The target, a Panacea domain-containing protein from Megamonas funiformis (possibly one domain of it): MKYSALDIVHYIITYSCEMNMRITNLRLQKLLYFIQQEYLKDYGKPLFFDDICAWKYGPVVPNVYYIYSGYGGLPILNKYESNLPNEIKKIY

The starting binder, a 125-residue nanobody: QVQLQESGGGLVQAGGSLRLSCAASGHTSSISDVGWFRQAPGKEREFVGAILLILGFTSYADSVKDRFTISRDNAKNTVYLEMNNLKPEDTAVYYCAASNDLLLGGTGPEDYAYWGQGTQVTVSS

Predicted complex (target, then binder):
Amino acid sequence: MKYSALDIVHYIITYSCEMNMRITNLRLQKLLYFIQQEYLKDYGKPLFFDDICAWKYGPVVPNVYYIYSGYGGLPILNKYESNLPNEIKKIY
Amino acid sequence: QVQLQESGGGLVQAGGSLRLSCAASGHTSSISDVGWFRQAPGKEREFVGAILLILGFTSYADSVKDRFTISRDNAKNTVYLEMNNLKPEDTAVYYCAASNDLLLGGTGPEDYAYWGQGTQVTVSS
């Protein structure tokens, strides 16, 4: 089953806020690229269905980028209810 | 400014187990990756394994895969290295290291900005 990139993002941001870790929009995009590449290597298929586009400063998922563009370069501080199955969460 | 302190080293018989701890203090919210390295006398510092803290993704050197496990206790700002089925060739000083930059499983010691002072692990036959 495929997820949206935003599903993954909701988990990452909520976890970062709970753990008092700093996640910016650019760092988030780098993590999304890493996750998709690792999942492709491990399972031969994408984890999320959104396209990753080549932009001037690196790979970007555009709809995720625009959702958080209001933060500029500052840490994202949203909290969400995560829909990810526990087997995809790698907290411990 | 991040300080790392290893603990849990010691003498153990071959086949035994140890758990090392790496306690982080200071500006710990900026740490993205923690790695474990080891150095035996007369040898270069060797990558053991790493954890990407935000995702819990772990990676290991082939020589320790399936015997060593890295984990994190977020509440204690501590990373652990559980070492099982220890062998005499595992004898070394073990170091934890940390980075502010996303290393995403980086194996090079030059990529890690902060280092602990090391803890000795000795495995007797």

The site is largely helical. The target offers hydrophobic side chains at Leu31, Phe34 and Ile35, charges at Arg27, Lys30 and Glu38, and a loop carrying Met21, Arg22 and Ile23. The nanobody meets it mainly through its CDR2 and CDR3 loops, with CDR1 nearby. Numbering is sequential along each chain and follows no antibody scheme.

All structures and binding effects here are computed, not measured, and may be mistaken. Each design modifies the working design, meaning the best so far.

What do S32I, L53R and F57L do to the starting binder? Ser32 in CDR1 grazes target Arg27. In CDR2, Leu53 hydrogen-bonds through its backbone to target Tyr15, and Phe57 rests on target Phe34 and Glu38.

Result: This design is predicted to bind worse and is set aside. It cannot be placed reliably on the target, so contacts offer no explanation.

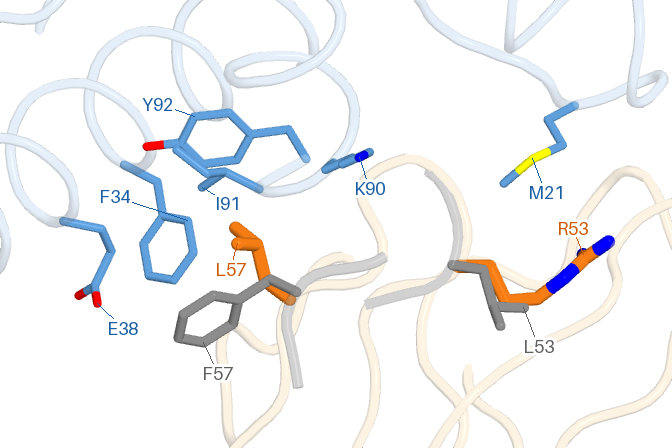
F57L and L53R near target Met21, Phe34 and Glu38, with old side chains gray, new ones orange and target residues blue. Throughout, dashed lines are the polar contacts of just the one model drawn; only those that persist from model to model count as bonds in the text.

How about S29D, L55I and L104F? Ser29 in CDR1 brushes the target loop, Leu55 in CDR2 touches target Ile35, and Leu104 in CDR3 touches target Phe34.

Result: The modelled interface improves, and all three replacements are kept. Asp29 forms a salt bridge with target Arg22, Ile55 reaches target Leu31, Phe34, Ile35 and Tyr92, and Phe104 lies against target Lys30 and Phe34. The charge pairing and broader packing may outweigh the contacts lost between binder Ile54 and target Tyr15, and between binder Leu102 and target Leu31. No replacement can be credited alone.

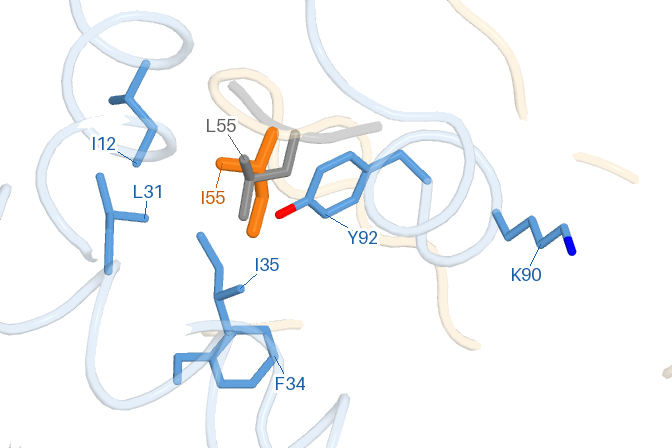
L55I among target Leu31, Phe34, Ile35 and Tyr92.

What follows from I31V, D101Y and L102Y? Ile31 in CDR1 skims target Met21. In CDR3, Asp101 only brushes target Arg27, while Leu102 sits against target Arg27 and Lys30.

Result: Predicted binding is far worse, with no dependable pose, and the working design stays. The bulky tyrosines may crowd CDR3, though that is a guess.

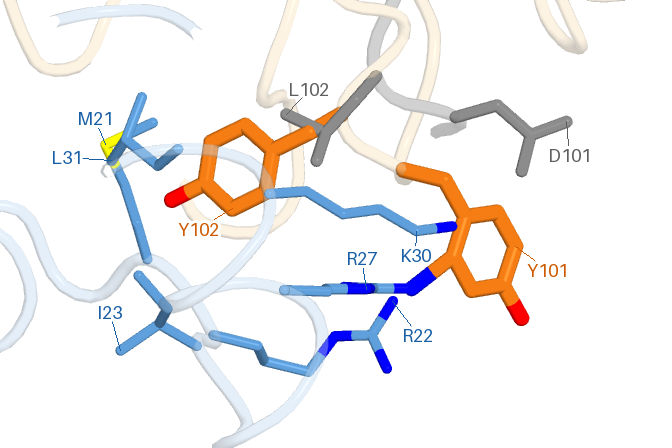
L102Y and D101Y near target Arg27, Lys30 and Leu31.

What if CDR2 takes L53F, I54L and I55L? Leu53 lightly touches target Tyr15, Met19 and Met21. Ile54 meets target Ser16, Met21 and Leu31, and Ile55 meets target Leu31, Phe34, Ile35 and Tyr92.

Result: The modelled interface deteriorates sharply, leaving no clear pose, and nothing is kept. All the new side chains are hydrophobic, which suggests that shape matters here as well as greasiness.

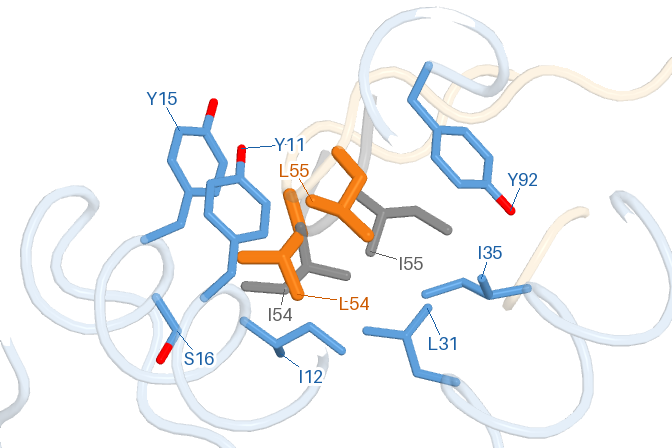
I55L and I54L near target Tyr15, Leu31 and Ile35.

What does I54F do alone? The binder's Ile54 lies against target Ser16, Met21 and Leu31.

Result: This design is predicted to bind better and becomes the working design. Phe54 keeps target Met21 and Leu31 and adds Arg22, Ile23 and Arg27, so its ring probably fills the space between loop and helix more fully. The backbone of binder Ser30 also gains a hydrogen bond to target Arg27, and binder Ile55 reaches target Ile12.

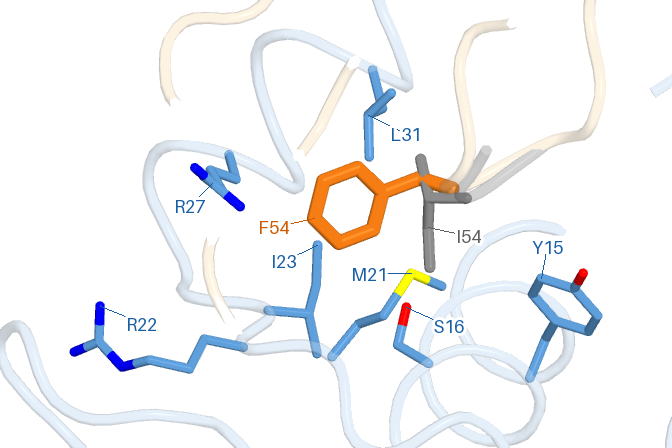
I54F among target Met21, Arg22, Ile23, Arg27 and Leu31.

How do S30N, I55L and F57L fare? Ser30 has that backbone bond to target Arg27, Ile55 contacts target Ile12, Phe34, Ile35 and Tyr92, and Phe57 leans on target Phe34.

Result: The design is predicted to bind far worse and is dropped. The nanobody shifts, and Asn30 merely grazes target Met19, Asn20 and Met21. Leu55 retains only target Ile35 and Tyr92, and Leu57 sits on target Glu38. Binder Asp29 loses target Arg22, and binder Leu52 loses target Phe34. New contacts elsewhere apparently cannot offset CDR2 slipping off that ring and CDR1 losing its bonds.

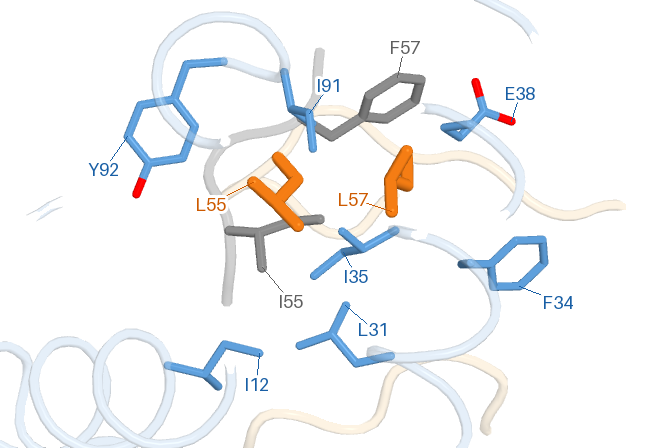
I55L and F57L near target Phe34, Ile35, Glu38 and Tyr92.

What comes of D29L, S30R and F57H? Asp29 now lies against target Arg22 and bonds with it backbone to backbone. Ser30 bonds to target Arg27, and Phe57 touches target Phe34.

Result: The modelled interface deteriorates badly, and the working design stands. No trustworthy pose emerges, but removing an acid and adding an arginine near the target's arginines could be unfavorable.

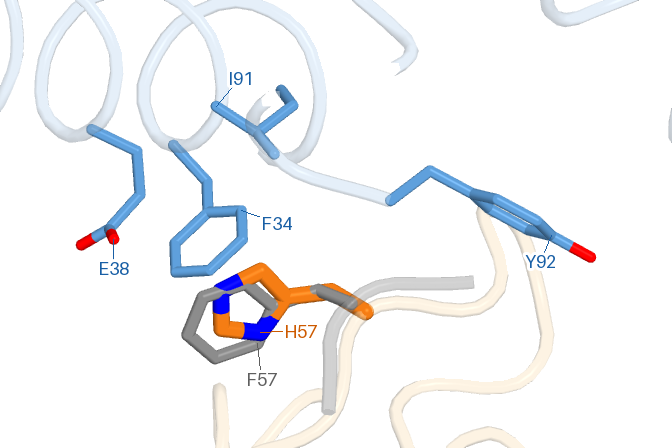
F57H near target Phe34 and Glu38.

And L52V, F57Y and F104P? All three original residues touch target Phe34. Leu52 also meets target Leu31, and Phe104 meets target Lys30.

Result: Binding is predicted to be much worse, with no settled placement, so these are discarded. Valine and proline may cover the hydrophobic patch less well, and proline could also distort CDR3.

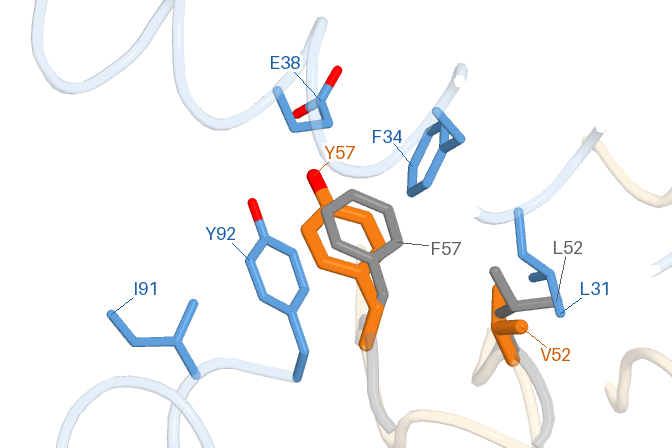
F57Y and L52V, laid onto the working design's pose, near target Leu31, Phe34 and Glu38.

What happens with F57A by itself? The binder's Phe57 rests against target Phe34.

Result: The modelled interface deteriorates greatly, so Phe57 stays. Ala57 scarcely reaches target Phe34 and Tyr92, and binder Ile55 loses target Ile12. A methyl group is probably too small to replace the packing between aromatic rings.

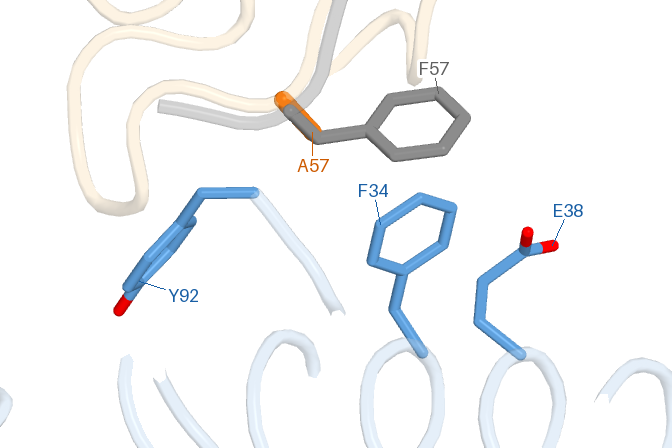
F57A near target Phe34, Glu38 and Tyr92.

Where do S30K, I31F and F54K lead? Ser30 bonds to target Arg27, and binder Ile31 has no consistent contact. Phe54 nestles among target Met21, Arg22, Ile23, Arg27 and Leu31.

Result: This design is predicted to bind far worse and is not kept. Its pose is uncertain, but lysine at 54 would plausibly suit neither the hydrophobic neighbors nor the arginines.

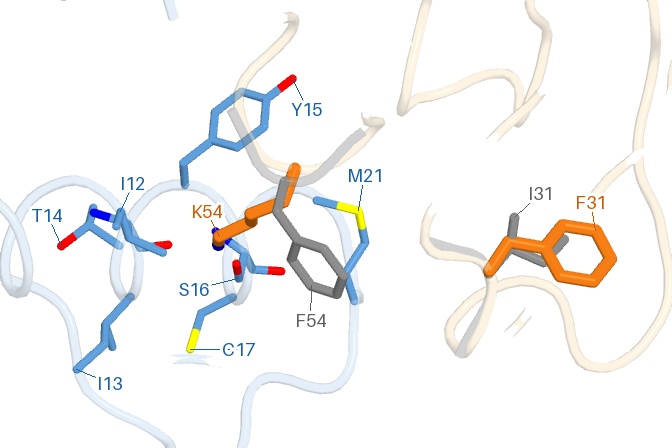
F54K and I31F, laid onto the working design's pose, near target Tyr15, Ser16 and Met21.

What about F54P alone? It replaces the same binder ring, which spans the target loop and target Arg27 and Leu31.

Result: Predicted binding is far worse, and Phe54 remains. Pro54 holds only target Ile23 and Leu31. Binder Ser30 loses its bond to target Arg27, and binder Ile55 loses target Ile12, although framework Arg72 picks up target Tyr15. Proline likely underfills the space and may bend CDR2.

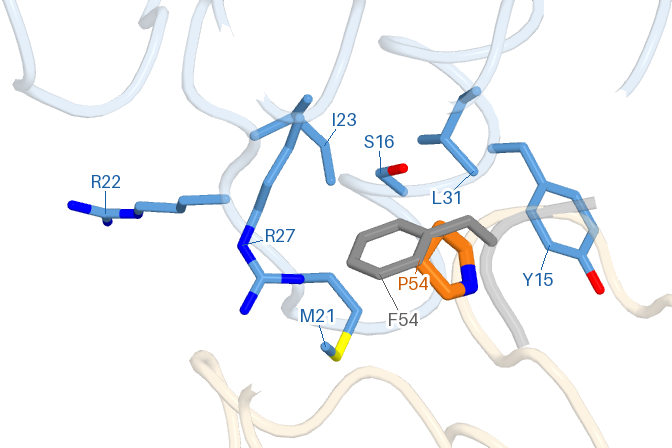
F54P near target Met21, Ile23, Arg27 and Leu31.

How does the binder respond to D29S, I55L and F57S? Asp29 engages target Arg22, Ile55 contacts target Ile12, Phe34, Ile35 and Tyr92, and Phe57 also touches target Phe34.

Result: The modelled interface deteriorates steeply, with no reliable pose, and the working design is unchanged. Losing the ring at 57 could be enough, judging by F57A.

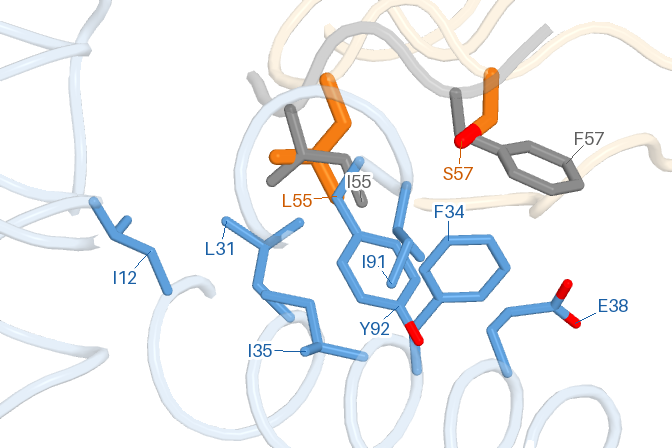
I55L and F57S near target Phe34, Ile35 and Glu38.

What is the effect of S30R, F57V and F104L? Ser30 bonds to target Arg27, both phenylalanines touch target Phe34, and Phe104 also meets target Lys30.

Result: The design is predicted to bind much worse and is rejected. Its placement is unresolved, but stripping aromatic cover from target Phe34 is a plausible cause.

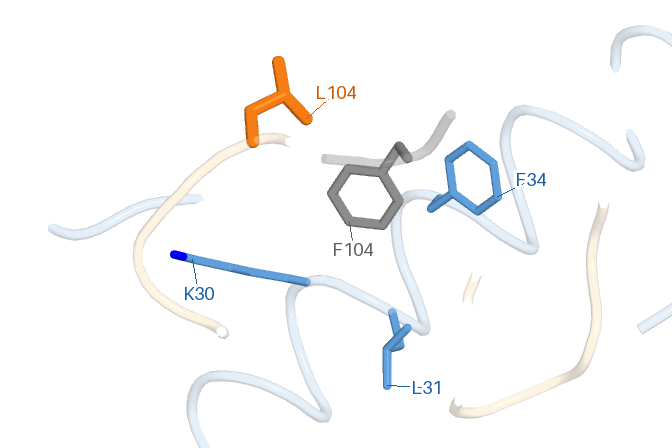
F104L, laid onto the working design's pose, near target Lys30, Leu31 and Phe34.

What do D29S, N100D and G108S bring? Asp29 lies against target Arg22 and bonds to its backbone. In CDR3, the backbone of Asn100 bonds to target Arg27, while Gly108 makes no lasting contact.

Result: The modelled interface improves, and all three carry forward. Ser29 and Asp100 preserve the backbone bonds, and Ser108 still has no steady partner, so the contacts do not explain the gain. Asp100 may complement the positive charge of target Arg27.

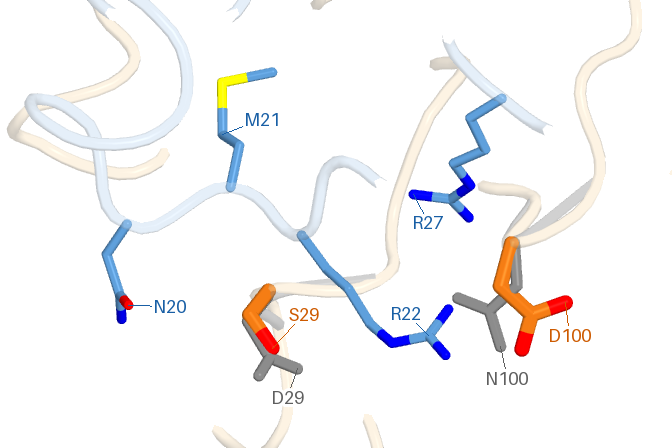
D29S and N100D near target Arg22 and Arg27.

What if CDR3 takes D100Q, L102R and F104W? Asp100 bonds to target Arg27, Leu102 now touches target Arg27, Lys30 and Leu31, and Phe104 covers target Lys30 and Phe34.

Result: Binding is predicted to be far worse, and none is kept. No pose is convincing, though making this loop more positive beside the target's arginine and lysine could cause repulsion.

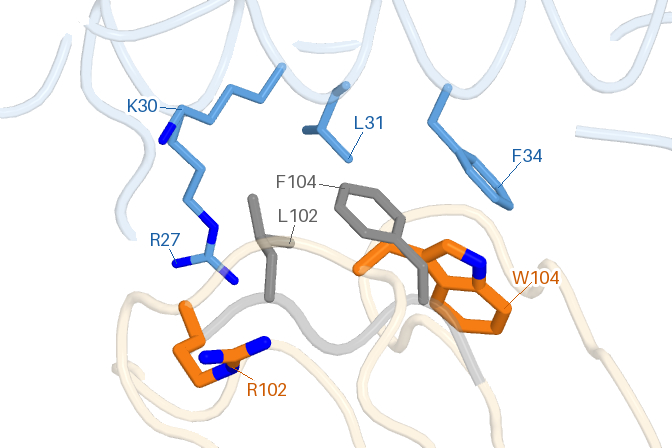
F104W and L102R near target Arg27, Lys30 and Phe34.

How do F54Y, F57W and D101Q play out? In the working design, Phe54 touches target Ser16, Met21, Arg22, Ile23, Arg27 and Leu31. Phe57 meets target Phe34 and Glu38, and binder Asp101 has no stable contact.

Result: This design is predicted to bind better and takes over as the working design. Tyr54 keeps the packing and adds hydrogen bonds to target Arg27 and the backbone of target Arg22. Trp57 keeps the same partners, and Gln101 brushes target Arg27. The tyrosine hydroxyl is an appealing explanation, but its effect is not isolated.

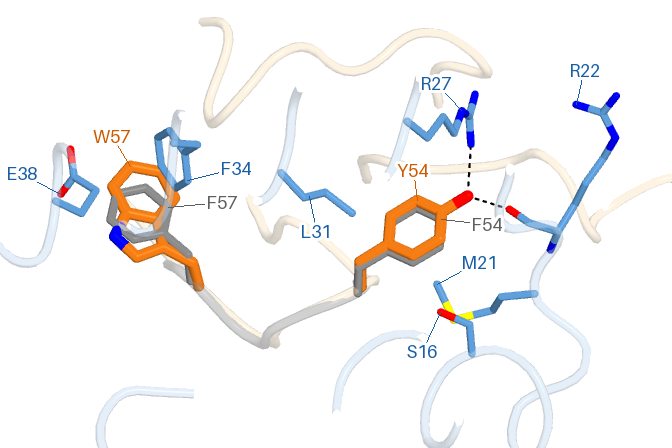
F54Y and F57W near target Arg22, Arg27, Phe34 and Glu38.

What happens with S32G, Y54F and Q101D? Ser32 and Gln101 both graze target Arg27, while Tyr54 sits between loop and helix, bonding to target Arg22 and Arg27.

Result: The modelled interface deteriorates severely, with no dependable pose, and the working design stays. Phenylalanine lacks the bonding hydroxyl, but Phe54 and Asp101 served in earlier working designs. Glycine may loosen CDR1, or the older residues may combine poorly with binder Trp57.

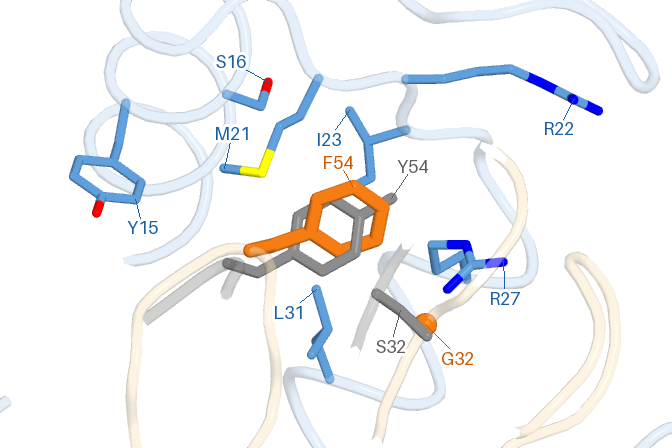
Y54F and S32G near target Met21, Arg22 and Arg27.

The best design overall carries I54Y, L55I, F57W, N100D, D101Q and L104F. It is predicted to bind far better than the start, with a confidently modelled interface.

Its sequence: QVQLQESGGGLVQAGGSLRLSCAASGHTSSISDVGWFRQAPGKEREFVGAILLYIGWTSYADSVKDRFTISRDNAKNTVYLEMNNLKPEDTAVYYCAASDQLLFGGTSPEDYAYWGQGTQVTVSS

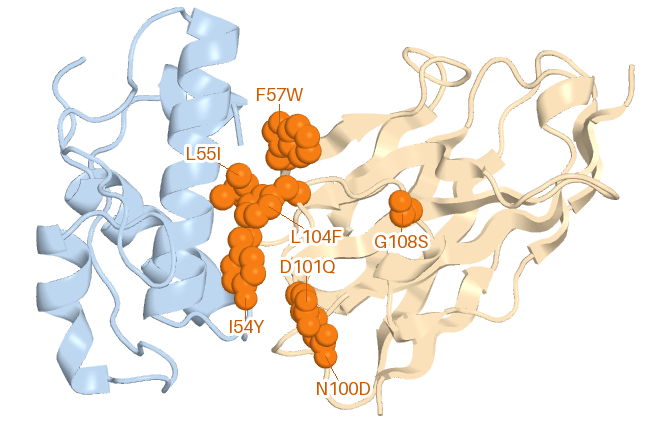
The final complex, with the target pale blue, the binder pale orange and side chains that differ from the start as orange spheres.

The predictions favor a binder with aromatic side chains at 54 and 57 in CDR2, the positions tested by single replacements. At 54, a ring fits between the target's loop and helix, and tyrosine adds hydrogen bonds. At 57, phenylalanine or tryptophan covers target Phe34. Binder Leu52, Ile55 and Phe104 complete the hydrophobic cover around that residue, and binder Leu102 lies along target Arg27 and Lys30, though evidence for these comes only from combined replacements.

At the polar edge, the predictions favor small or acidic residues, with binder Ser29, Ser30 and Asp100 bonding through their backbones to target Arg22 or Arg27. They disfavor proline at 54 and a small side chain at 57. Less certainly, since other replacements always came along, they disfavor leucine at 55 and new arginines or lysines facing this already positive site.